# Designing a minibinder for steroid Delta-isomerase

How can a small helical protein grip a surface that mixes greasy side chains with polar groups and exposed backbone? This site on bacterial steroid Delta-isomerase poses that problem: a binder must cover nonpolar patches without leaving buried polar atoms unpaired.

Target sequence: MPTSADMKAVMTRYAALVSAGDAEAVVALYADNATIEDPVGAPIQSGREAIVKFYQGACASGVKIKVLSGPYGSFGNSAAMTAEVLVDVPGQGPTRIELIEVMEFDAQGKISAMRAYWAQEDMKPA

Starting binder, 91 residues: MKKLTEAQRKFVEAFKNFLEEVKKKGGMTPEEYFKFRFYFILFVFSIGGKYPTDEEFVKELERLAQKLEQDEDFEEVAEAMIKILEKLLEQ

Computed backbone of the complex, before any changes:
Amino acid sequence: MPTSADMKAVMTRYAALVSAGDAEAVVALYADNATIEDPVGAPIQSGREAIVKFYQGACASGVKIKVLSGPYGSFGNSAAMTAEVLVDVPGQGPTRIELIEVMEFDAQGKISAMRAYWAQEDMKPA
Amino acid sequence: MKKLTEAQRKFVEAFKNFLEEVKKKGGMTPEEYFKFRFYFILFVFSIGGKYPTDEEFVKELERLAQKLEQDEDFEEVAEAMIKILEKLLEQ
């Protein structure tokens, strides 16, 4: 099982890799059968092909992630952070979303689930 | 039967136009896939005010979105989604 420090390091690396546009490196942080729920309540993306599509799209769109607080670890297999996401929203333009990201990790320290907490009212002009 | 606000109407028109473009191409690039997810999420959770109130309508859209993301019968599924949006605009 990953340590609390290991999970925090993965989340910090995740934010840097997405911001660098390195989709392949981001996907490598994930387990093969992992899930993405972003935002929480949207259809769950599951498995490697879906995760690859998700991050190829995010990186191609120039998404930037800045950690606002944390990451925060735990005595379990989960960690969380608050973050600012900059994204170009279709029909709206540059947008800033403040959200909470929660990740679960498998025994090999790979991300097994990612959930992002945000809704329409959290979207602000950037 | 709820009417779309002016802002919601413009959003639905933009989503429909996006679907027409990708239908014409027969597929989506990774960037277009990301945009599609934004359009879909914002549509499903925002158009009925705060959340959609028609569970059958939302369920049908979710089923079509899943098929579209899997690239099965892409043009037929995109057309089905376009027709749903056109129906809303006729209100």

Every structure and binding effect described here comes from computation, not experiment. Each variant is built from, and compared with, the best design so far, called the reference.

## 1. Glu31Lys, Phe45Leu and Glu69Arg

Do these mutations push the binder's affinity up or down?

Result: Neither way, the prediction suggests, so the starting design remains the reference. In binder helix 2, position 31 only grazes target Gly57, Ala60 and Ser61 with either charge. Leu45 loosens the packing Phe45 has on target Gly41 and Ala42, while the binder's loop residue Tyr51 picks up target Ala42 and Pro43, perhaps compensating. In helix 3, Arg69 keeps a backbone hydrogen bond to target Lys53.

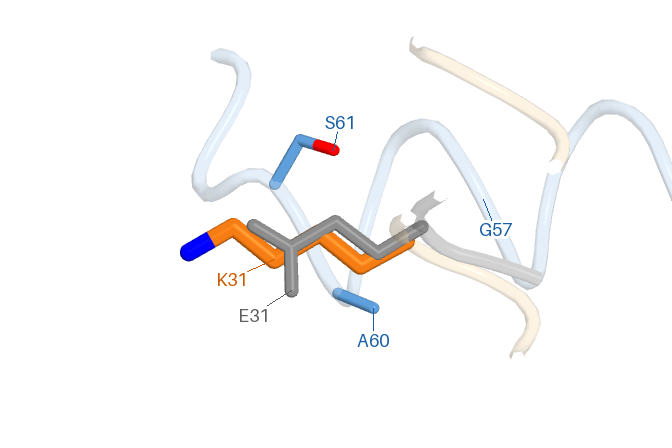
Glu31Lys near target Gly57, Ala60 and Ser61, with the old side chain gray, the new one orange and target residues blue. These views use one predicted model apiece and draw its polar contacts as dashes; the discussion ignores those that don't recur across predictions.

## 2. Phe34Gln and Phe45Leu

Relative to the reference, would this pair be expected to raise or lower binding?

Result: Lower it sharply, most likely, and no reliable bound structure emerges. Phe34, in helix 2, lies against target Gly57, Ala58, Ser61, Val63 and Val87. Since Phe45Leu appears tolerated in variant 1, suspicion falls on putting a polar amide on this largely nonpolar patch.

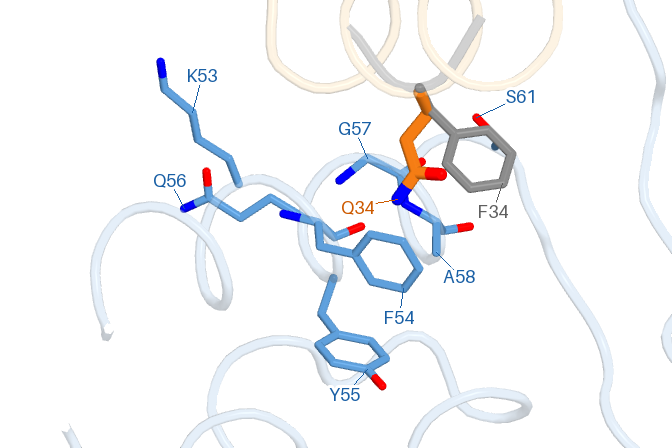
Phe34Gln, with the variant laid onto the earlier design's pose, near target Phe54, Gly57, Ala58 and Ser61.

## 3. Phe34Leu, Lys35Val and Phe38Lys

How would you describe the impact of these helix 2 mutations on binding?

Result: Strongly negative, by prediction, with the binder's placement left uncertain. In the reference, Lys35 touches target Pro90, and Phe38 covers target Val87, Val89 and Pro90. A charge on that greasy surface is plausibly costly, though the shorter, branched Leu34 or Val35 may contribute.

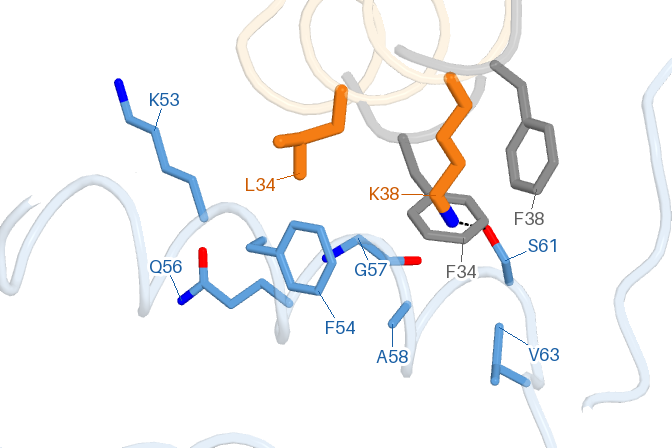
Phe34Leu and Phe38Lys near target Phe54, Gly57, Ala58, Ser61 and Val63.

## 4. Pro30Ile, Phe34Met and Phe38Tyr

Say we engineer these into the binder. Gain, loss, or no real change?

Result: A predicted loss, without a dependable model of the complex. Pro30, in helix 2, rests on target Gln56 in the reference. Methionine keeps position 34 nonpolar, whereas Tyr38 brings a hydroxyl toward the target's valines. Which mutation matters is unresolved.

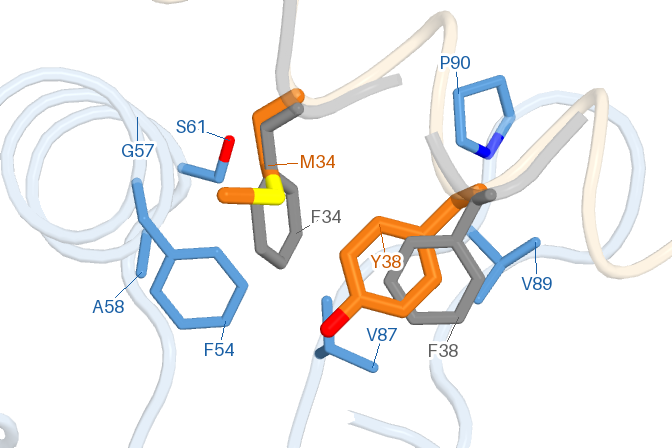
Phe34Met and Phe38Tyr near target Gly57, Ala58, Val87, Val89 and Pro90.

## 5. Pro30Gln, Ile41Val and Asp71Ser

How does this variant compare with the reference?

Result: It probably underperforms, and its computed binding mode is uncertain. Ile41, in helix 2, packs on target loop residues Pro39 and Ala42, which the shorter valine may reach less well. Replacing Pro30 could also matter, while the binder's loop residue Asp71 has no steady contact to lose.

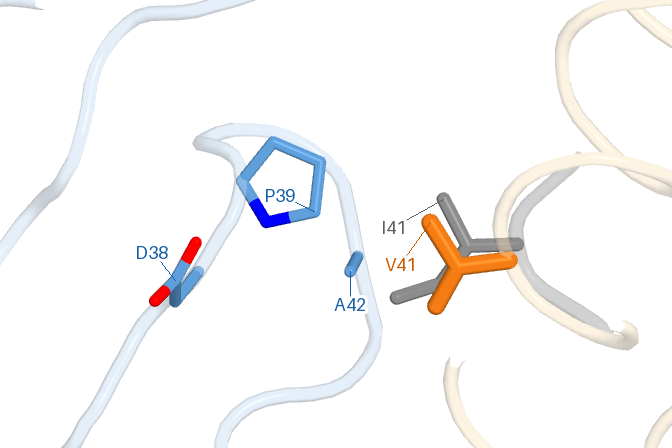
Ile41Val near target Asp38, Pro39 and Ala42.

## 6. Lys35Asp and Arg37Tyr

In your opinion, does this pair move affinity up or down?

Result: Up, by prediction, and this variant becomes the reference. Like the arginine before it, Tyr37 in helix 2 hydrogen-bonds to the backbone of target Asp38 and packs on target Gln45 and Phe54. A rigid ring may do that job without the cost of burying a charge. Asp35 still touches target Pro90, and either mutation could supply the gain. Nearby, binder Phe34 trades target Val87 for Phe54, and binder Tyr33 loses its hydrogen bond to target Gln45.

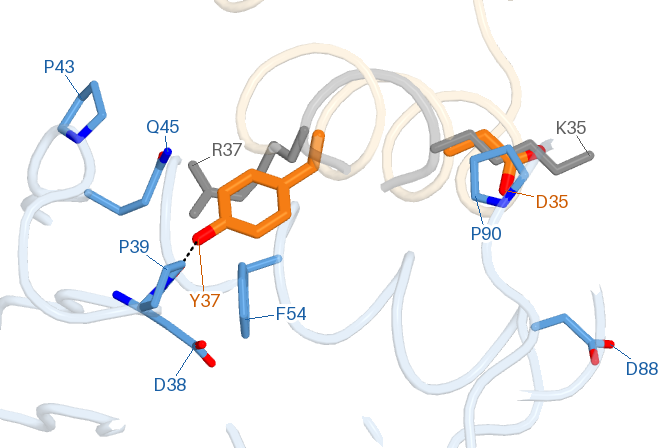
Arg37Tyr and Lys35Asp near target Asp38, Gln45, Phe54 and Pro90.

## 7. Tyr33Met and Leu42Tyr

Would you expect these helix 2 mutations to raise or lower binding?

Result: Lower it greatly, most likely; the binder finds no convincing position. In the reference, Tyr33 packs on target Lys53 and Leu42 on target Met123. Removing one ring and adding bulk elsewhere may spoil the fit at both spots.

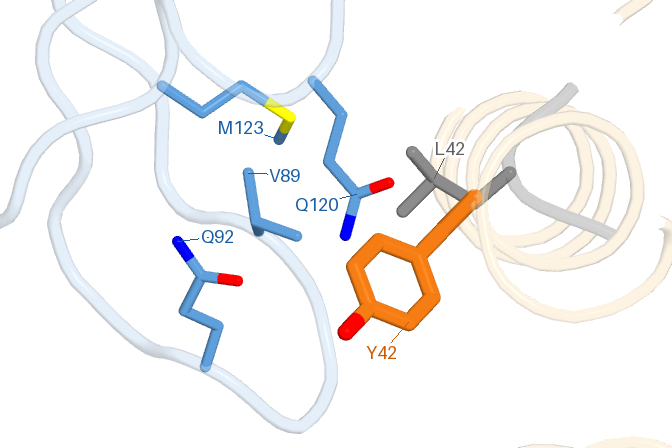
Leu42Tyr near target Val89, Gln120 and Met123.

## 8. Tyr37Lys, Phe38Leu and Ile41Arg

What impact do these mutations have on binding?

Result: A very negative one is predicted, with no trustworthy bound structure. Two positive charges replace residues that pack on target Phe54 and Pro39, and burying them is probably expensive. Leucine also offers less surface than Phe38, which in this reference reaches target Trp118 as well.

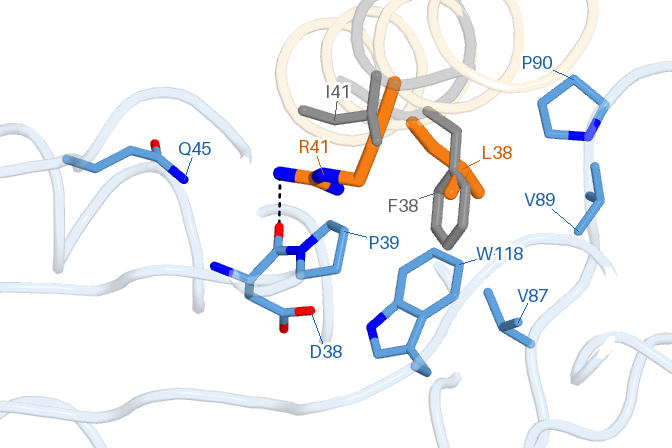
Ile41Arg and Phe38Leu near target Pro39, Val87, Val89 and Trp118.

## 9. Phe38Trp, Tyr39Trp and Glu62Val

Suppose the binder carries these three. Gain, loss, or no real change?

Result: A loss in predicted binding. Trp38 keeps the old contacts and adds target Ile97 and Met123. Its neighbor Trp39 adds target Gly91 to Pro90, and position 62, in helix 3, still only brushes target Pro43. The contacts do not explain the decline: touching more of the target need not mean fitting it better.

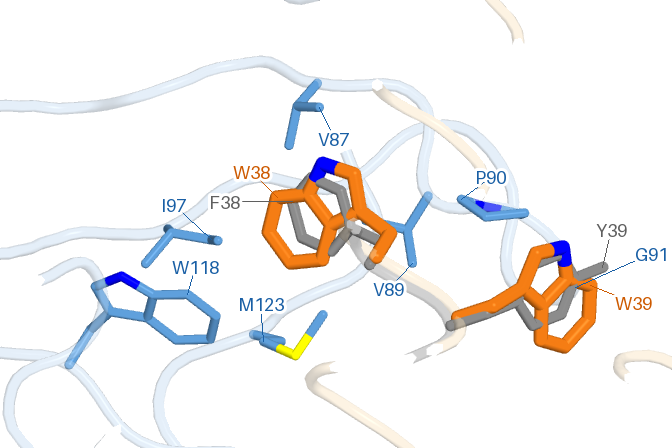
Phe38Trp and Tyr39Trp near target Val89, Pro90, Gly91, Ile97, Trp118 and Met123.

## 10. Tyr37Phe and Glu69Gln

How does this pair measure up against the reference?

Result: It is predicted to underperform. Phe37 touches target Asp38 but has no hydroxyl to bond with its backbone, and the packing on target Gln45 and Phe54 disappears. Binder Phe45 also loses target Gly41 and Ala42. Gln69 keeps its backbone bond to target Lys53, so the missing hydroxyl is the likelier cause.

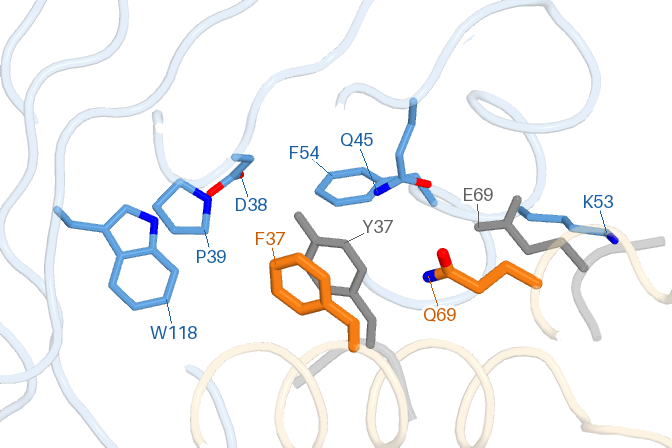
Tyr37Phe and Glu69Gln near target Asp38, Gln45, Lys53 and Phe54.

## 11. Leu42Ala and Ser46Met

Do you think these helix 2 mutations send affinity up or down?

Result: Far down, by prediction, and the complex cannot be modelled confidently. Alanine probably falls short of target Met123, which Leu42 touches. Methionine, meanwhile, places a long nonpolar chain where Ser46 just reaches the polar target Gln120.

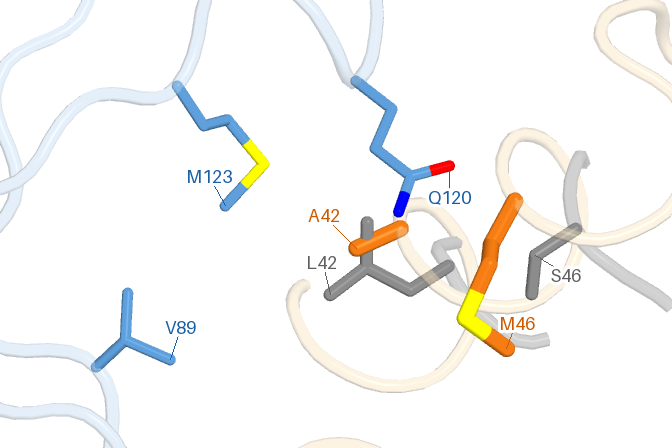
Leu42Ala and Ser46Met near target Val89, Gln120 and Met123.

## 12. Glu31Met, Leu42Tyr and Glu69Arg

Relative to the reference, should these raise or lower binding?

Result: Lower it, most likely. Met31 gains packing on target Ala60, and Arg69 retains the backbone bond to target Lys53. Tyr42, however, sits on target Gln120 instead of Met123, and binder Phe38 loses target Trp118. Together with variants 7 and 11, this suggests that position 42 suits a medium-sized nonpolar side chain.

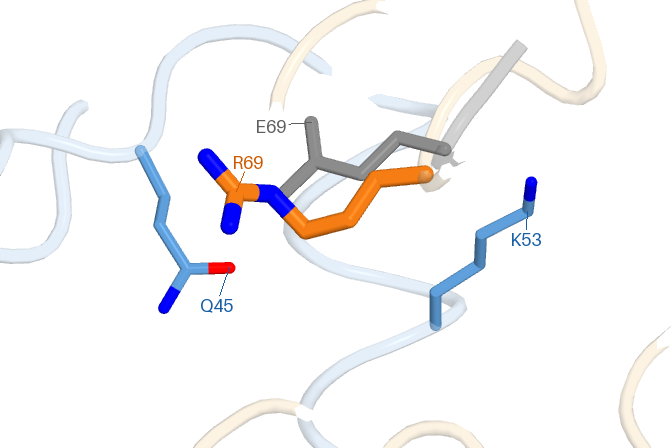
Glu69Arg near target Gln45 and Lys53.

## 13. Phe34Tyr and Tyr37Phe

How would you describe the effect of moving a hydroxyl from one ring to the other?

Result: Strongly negative, most likely, with no secure placement of the binder. Position 37 loses the group that bonds to target Asp38, as in variant 10. The steeper predicted fall here hints that a hydroxyl at 34 also fits poorly against the patch around target Phe54, Ala58 and Val63.

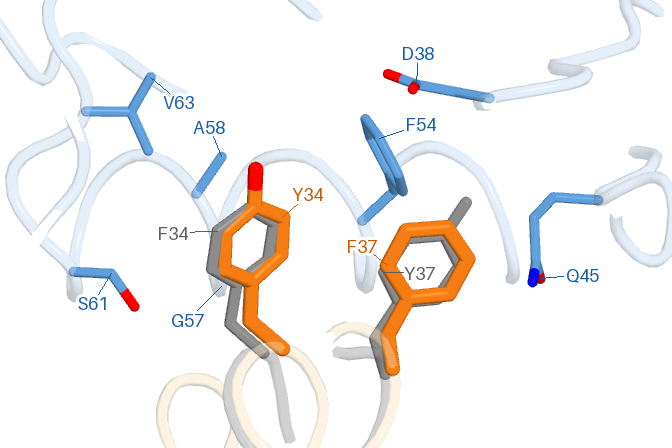
Phe34Tyr and Tyr37Phe near target Asp38, Phe54, Gly57, Ala58 and Val63.

## 14. Glu31Lys, Tyr33Trp and Phe34Met

Say we introduce these into helix 2. Gain, loss, or no real change?

Result: A predicted gain, making this the reference. Lys31 packs on target Ala60, which glutamate only grazes, and the broader Trp33 covers target Phe54 as well as Lys53. Met34 keeps target Gly57, Ala58 and Ser61 but gives up Phe54 and Val63. Binder Phe38 also gains target Met123, and binder Leu42 gains target Gln120. Lys31 and Met34 appear in variants 1 and 4 without an overall benefit, so Trp33 or the combination may be responsible.

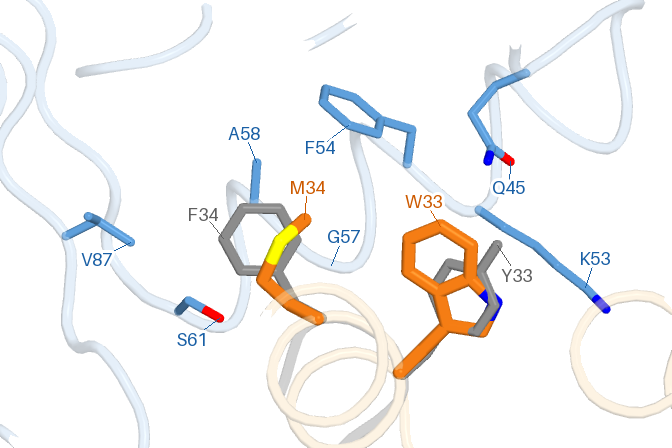
Phe34Met and Tyr33Trp near target Lys53, Phe54, Gly57, Ala58 and Ser61.

## 15. Tyr37Pro, Phe45Ile and Glu69Ala

How do you rate this variant against the reference?

Result: It probably underperforms by a wide margin, and no reliable complex is predicted. Proline cannot make the bond from Tyr37 to target Asp38 and may kink helix 2. Ile45 also removes a ring from target Gly41 and Ala42, whereas the backbone bond at 69 should in principle be open to alanine.

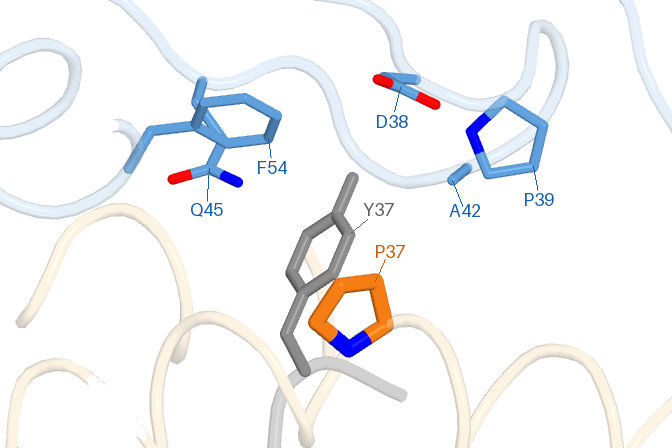
Tyr37Pro near target Asp38, Pro39, Gln45 and Phe54.

## 16. Ser46Asn, Glu69Phe and Ala80Gly

Would you say these push affinity up or down?

Result: Up, according to the prediction, and all three carry forward. The longer Asn46 turns a glancing contact with target Gln120 into a hydrogen bond, a plausible but unisolated source of the gain. Phe69 keeps the backbone bond to target Lys53, and position 80, in helix 4, has no steady target contact before or after. Binder Phe45 shifts from target Gly41 and Ala42 to Pro39, while binder Tyr51 gains target Gly41 and binder Tyr37 adds packing on target Asp38.

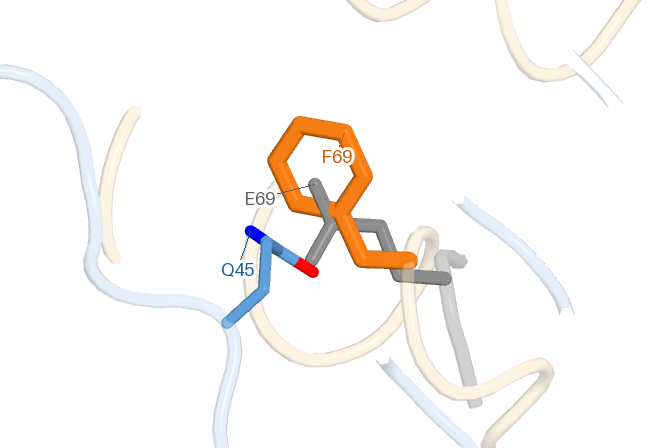
Glu69Phe near target Gln45.

## 17. Pro30Phe, Phe38Tyr and Tyr51Phe

Are these mutations expected to raise or lower binding?

Result: Lower it steeply, most likely, leaving the bound arrangement in doubt. As in variant 4, Pro30 is replaced and a hydroxyl enters the nonpolar patch under Phe38, so those effects remain entangled. Position 51, which covers target Gly41, Ala42 and Pro43 in the reference, also loses its hydroxyl.

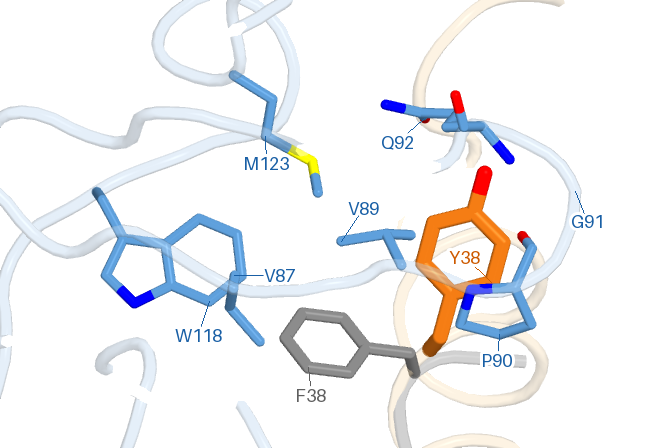
Phe38Tyr, with the variant laid onto the earlier design's pose, near target Val87, Val89, Pro90, Trp118 and Met123.

## 18. Glu62Asp and Phe69Tyr

What is the impact of these helix 3 mutations on binding?

Result: Strongly negative, by prediction. Position 62 still only skims target Pro43, but Tyr69 packs on target Gln45 and loses the backbone bond to target Lys53. Binder Trp33 loses target Phe54, binder Tyr37 loses packing on target Asp38 and Gln45, and binder Asp71 comes close to the like-charged target Glu49. Two conservative mutations appear to unsettle a whole neighborhood.

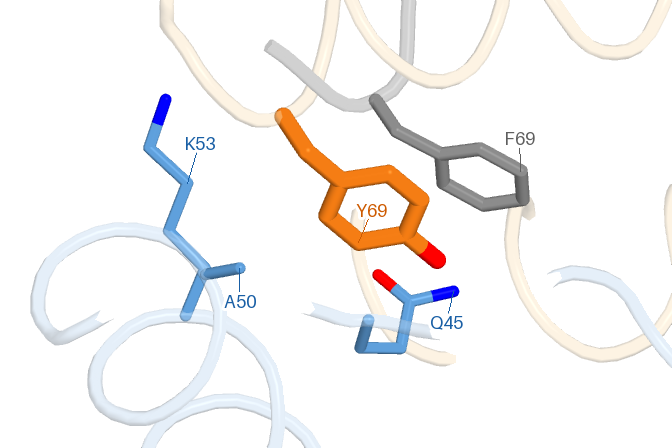
Phe69Tyr near target Gln45, Ala50 and Lys53.

## What this target wants

The best design is variant 16, predicted to bind far better than the start, with a confidently modelled interface. It carries Glu31Lys, Tyr33Trp, Phe34Met, Lys35Asp, Arg37Tyr, Ser46Asn, Glu69Phe and Ala80Gly.

Final binder: MKKLTEAQRKFVEAFKNFLEEVKKKGGMTPKEWMDFYFYFILFVFNIGGKYPTDEEFVKELERLAQKLFQDEDFEEVAEGMIKILEKLLEQ

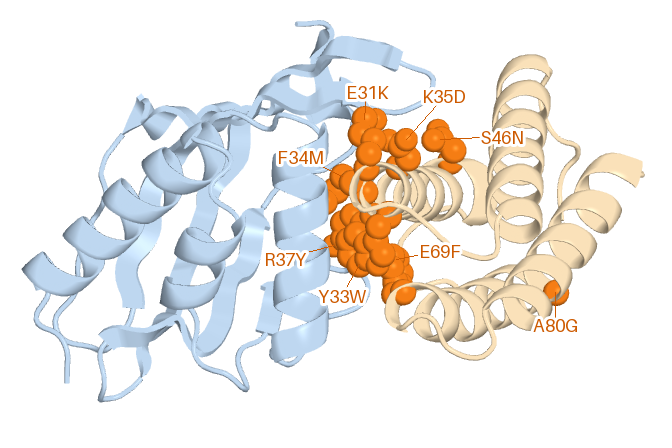
The whole final complex, with the target pale blue, the binder pale orange and side chains that differ from the start as orange spheres.

The predictions favor an interface carried by binder helix 2, though no mutation is tested alone. At its center are Tyr37, bonding to the backbone of target Asp38, and Phe38, lying on target Val87, Val89, Pro90, Trp118 and Met123. Around them, the models favor a large aromatic at 33 over target Lys53 and Phe54, methionine or phenylalanine at 34 against target Gly57 and Ala58, isoleucine at 41 on target Pro39, and leucine at 42 on target Met123. Binder Pro30, Phe45 and Tyr51 extend the packing.

At the edges, the favored design pairs polar groups: Asn46 with target Gln120, the backbone of position 69 with target Lys53, and Lys31 in a salt bridge with target Asp88. The predictions argue against polar or charged replacements at 34, 38 and 41, losing the hydrogen bond at 37, much larger or smaller residues at 42, and bringing binder Asp71 close to target Glu49.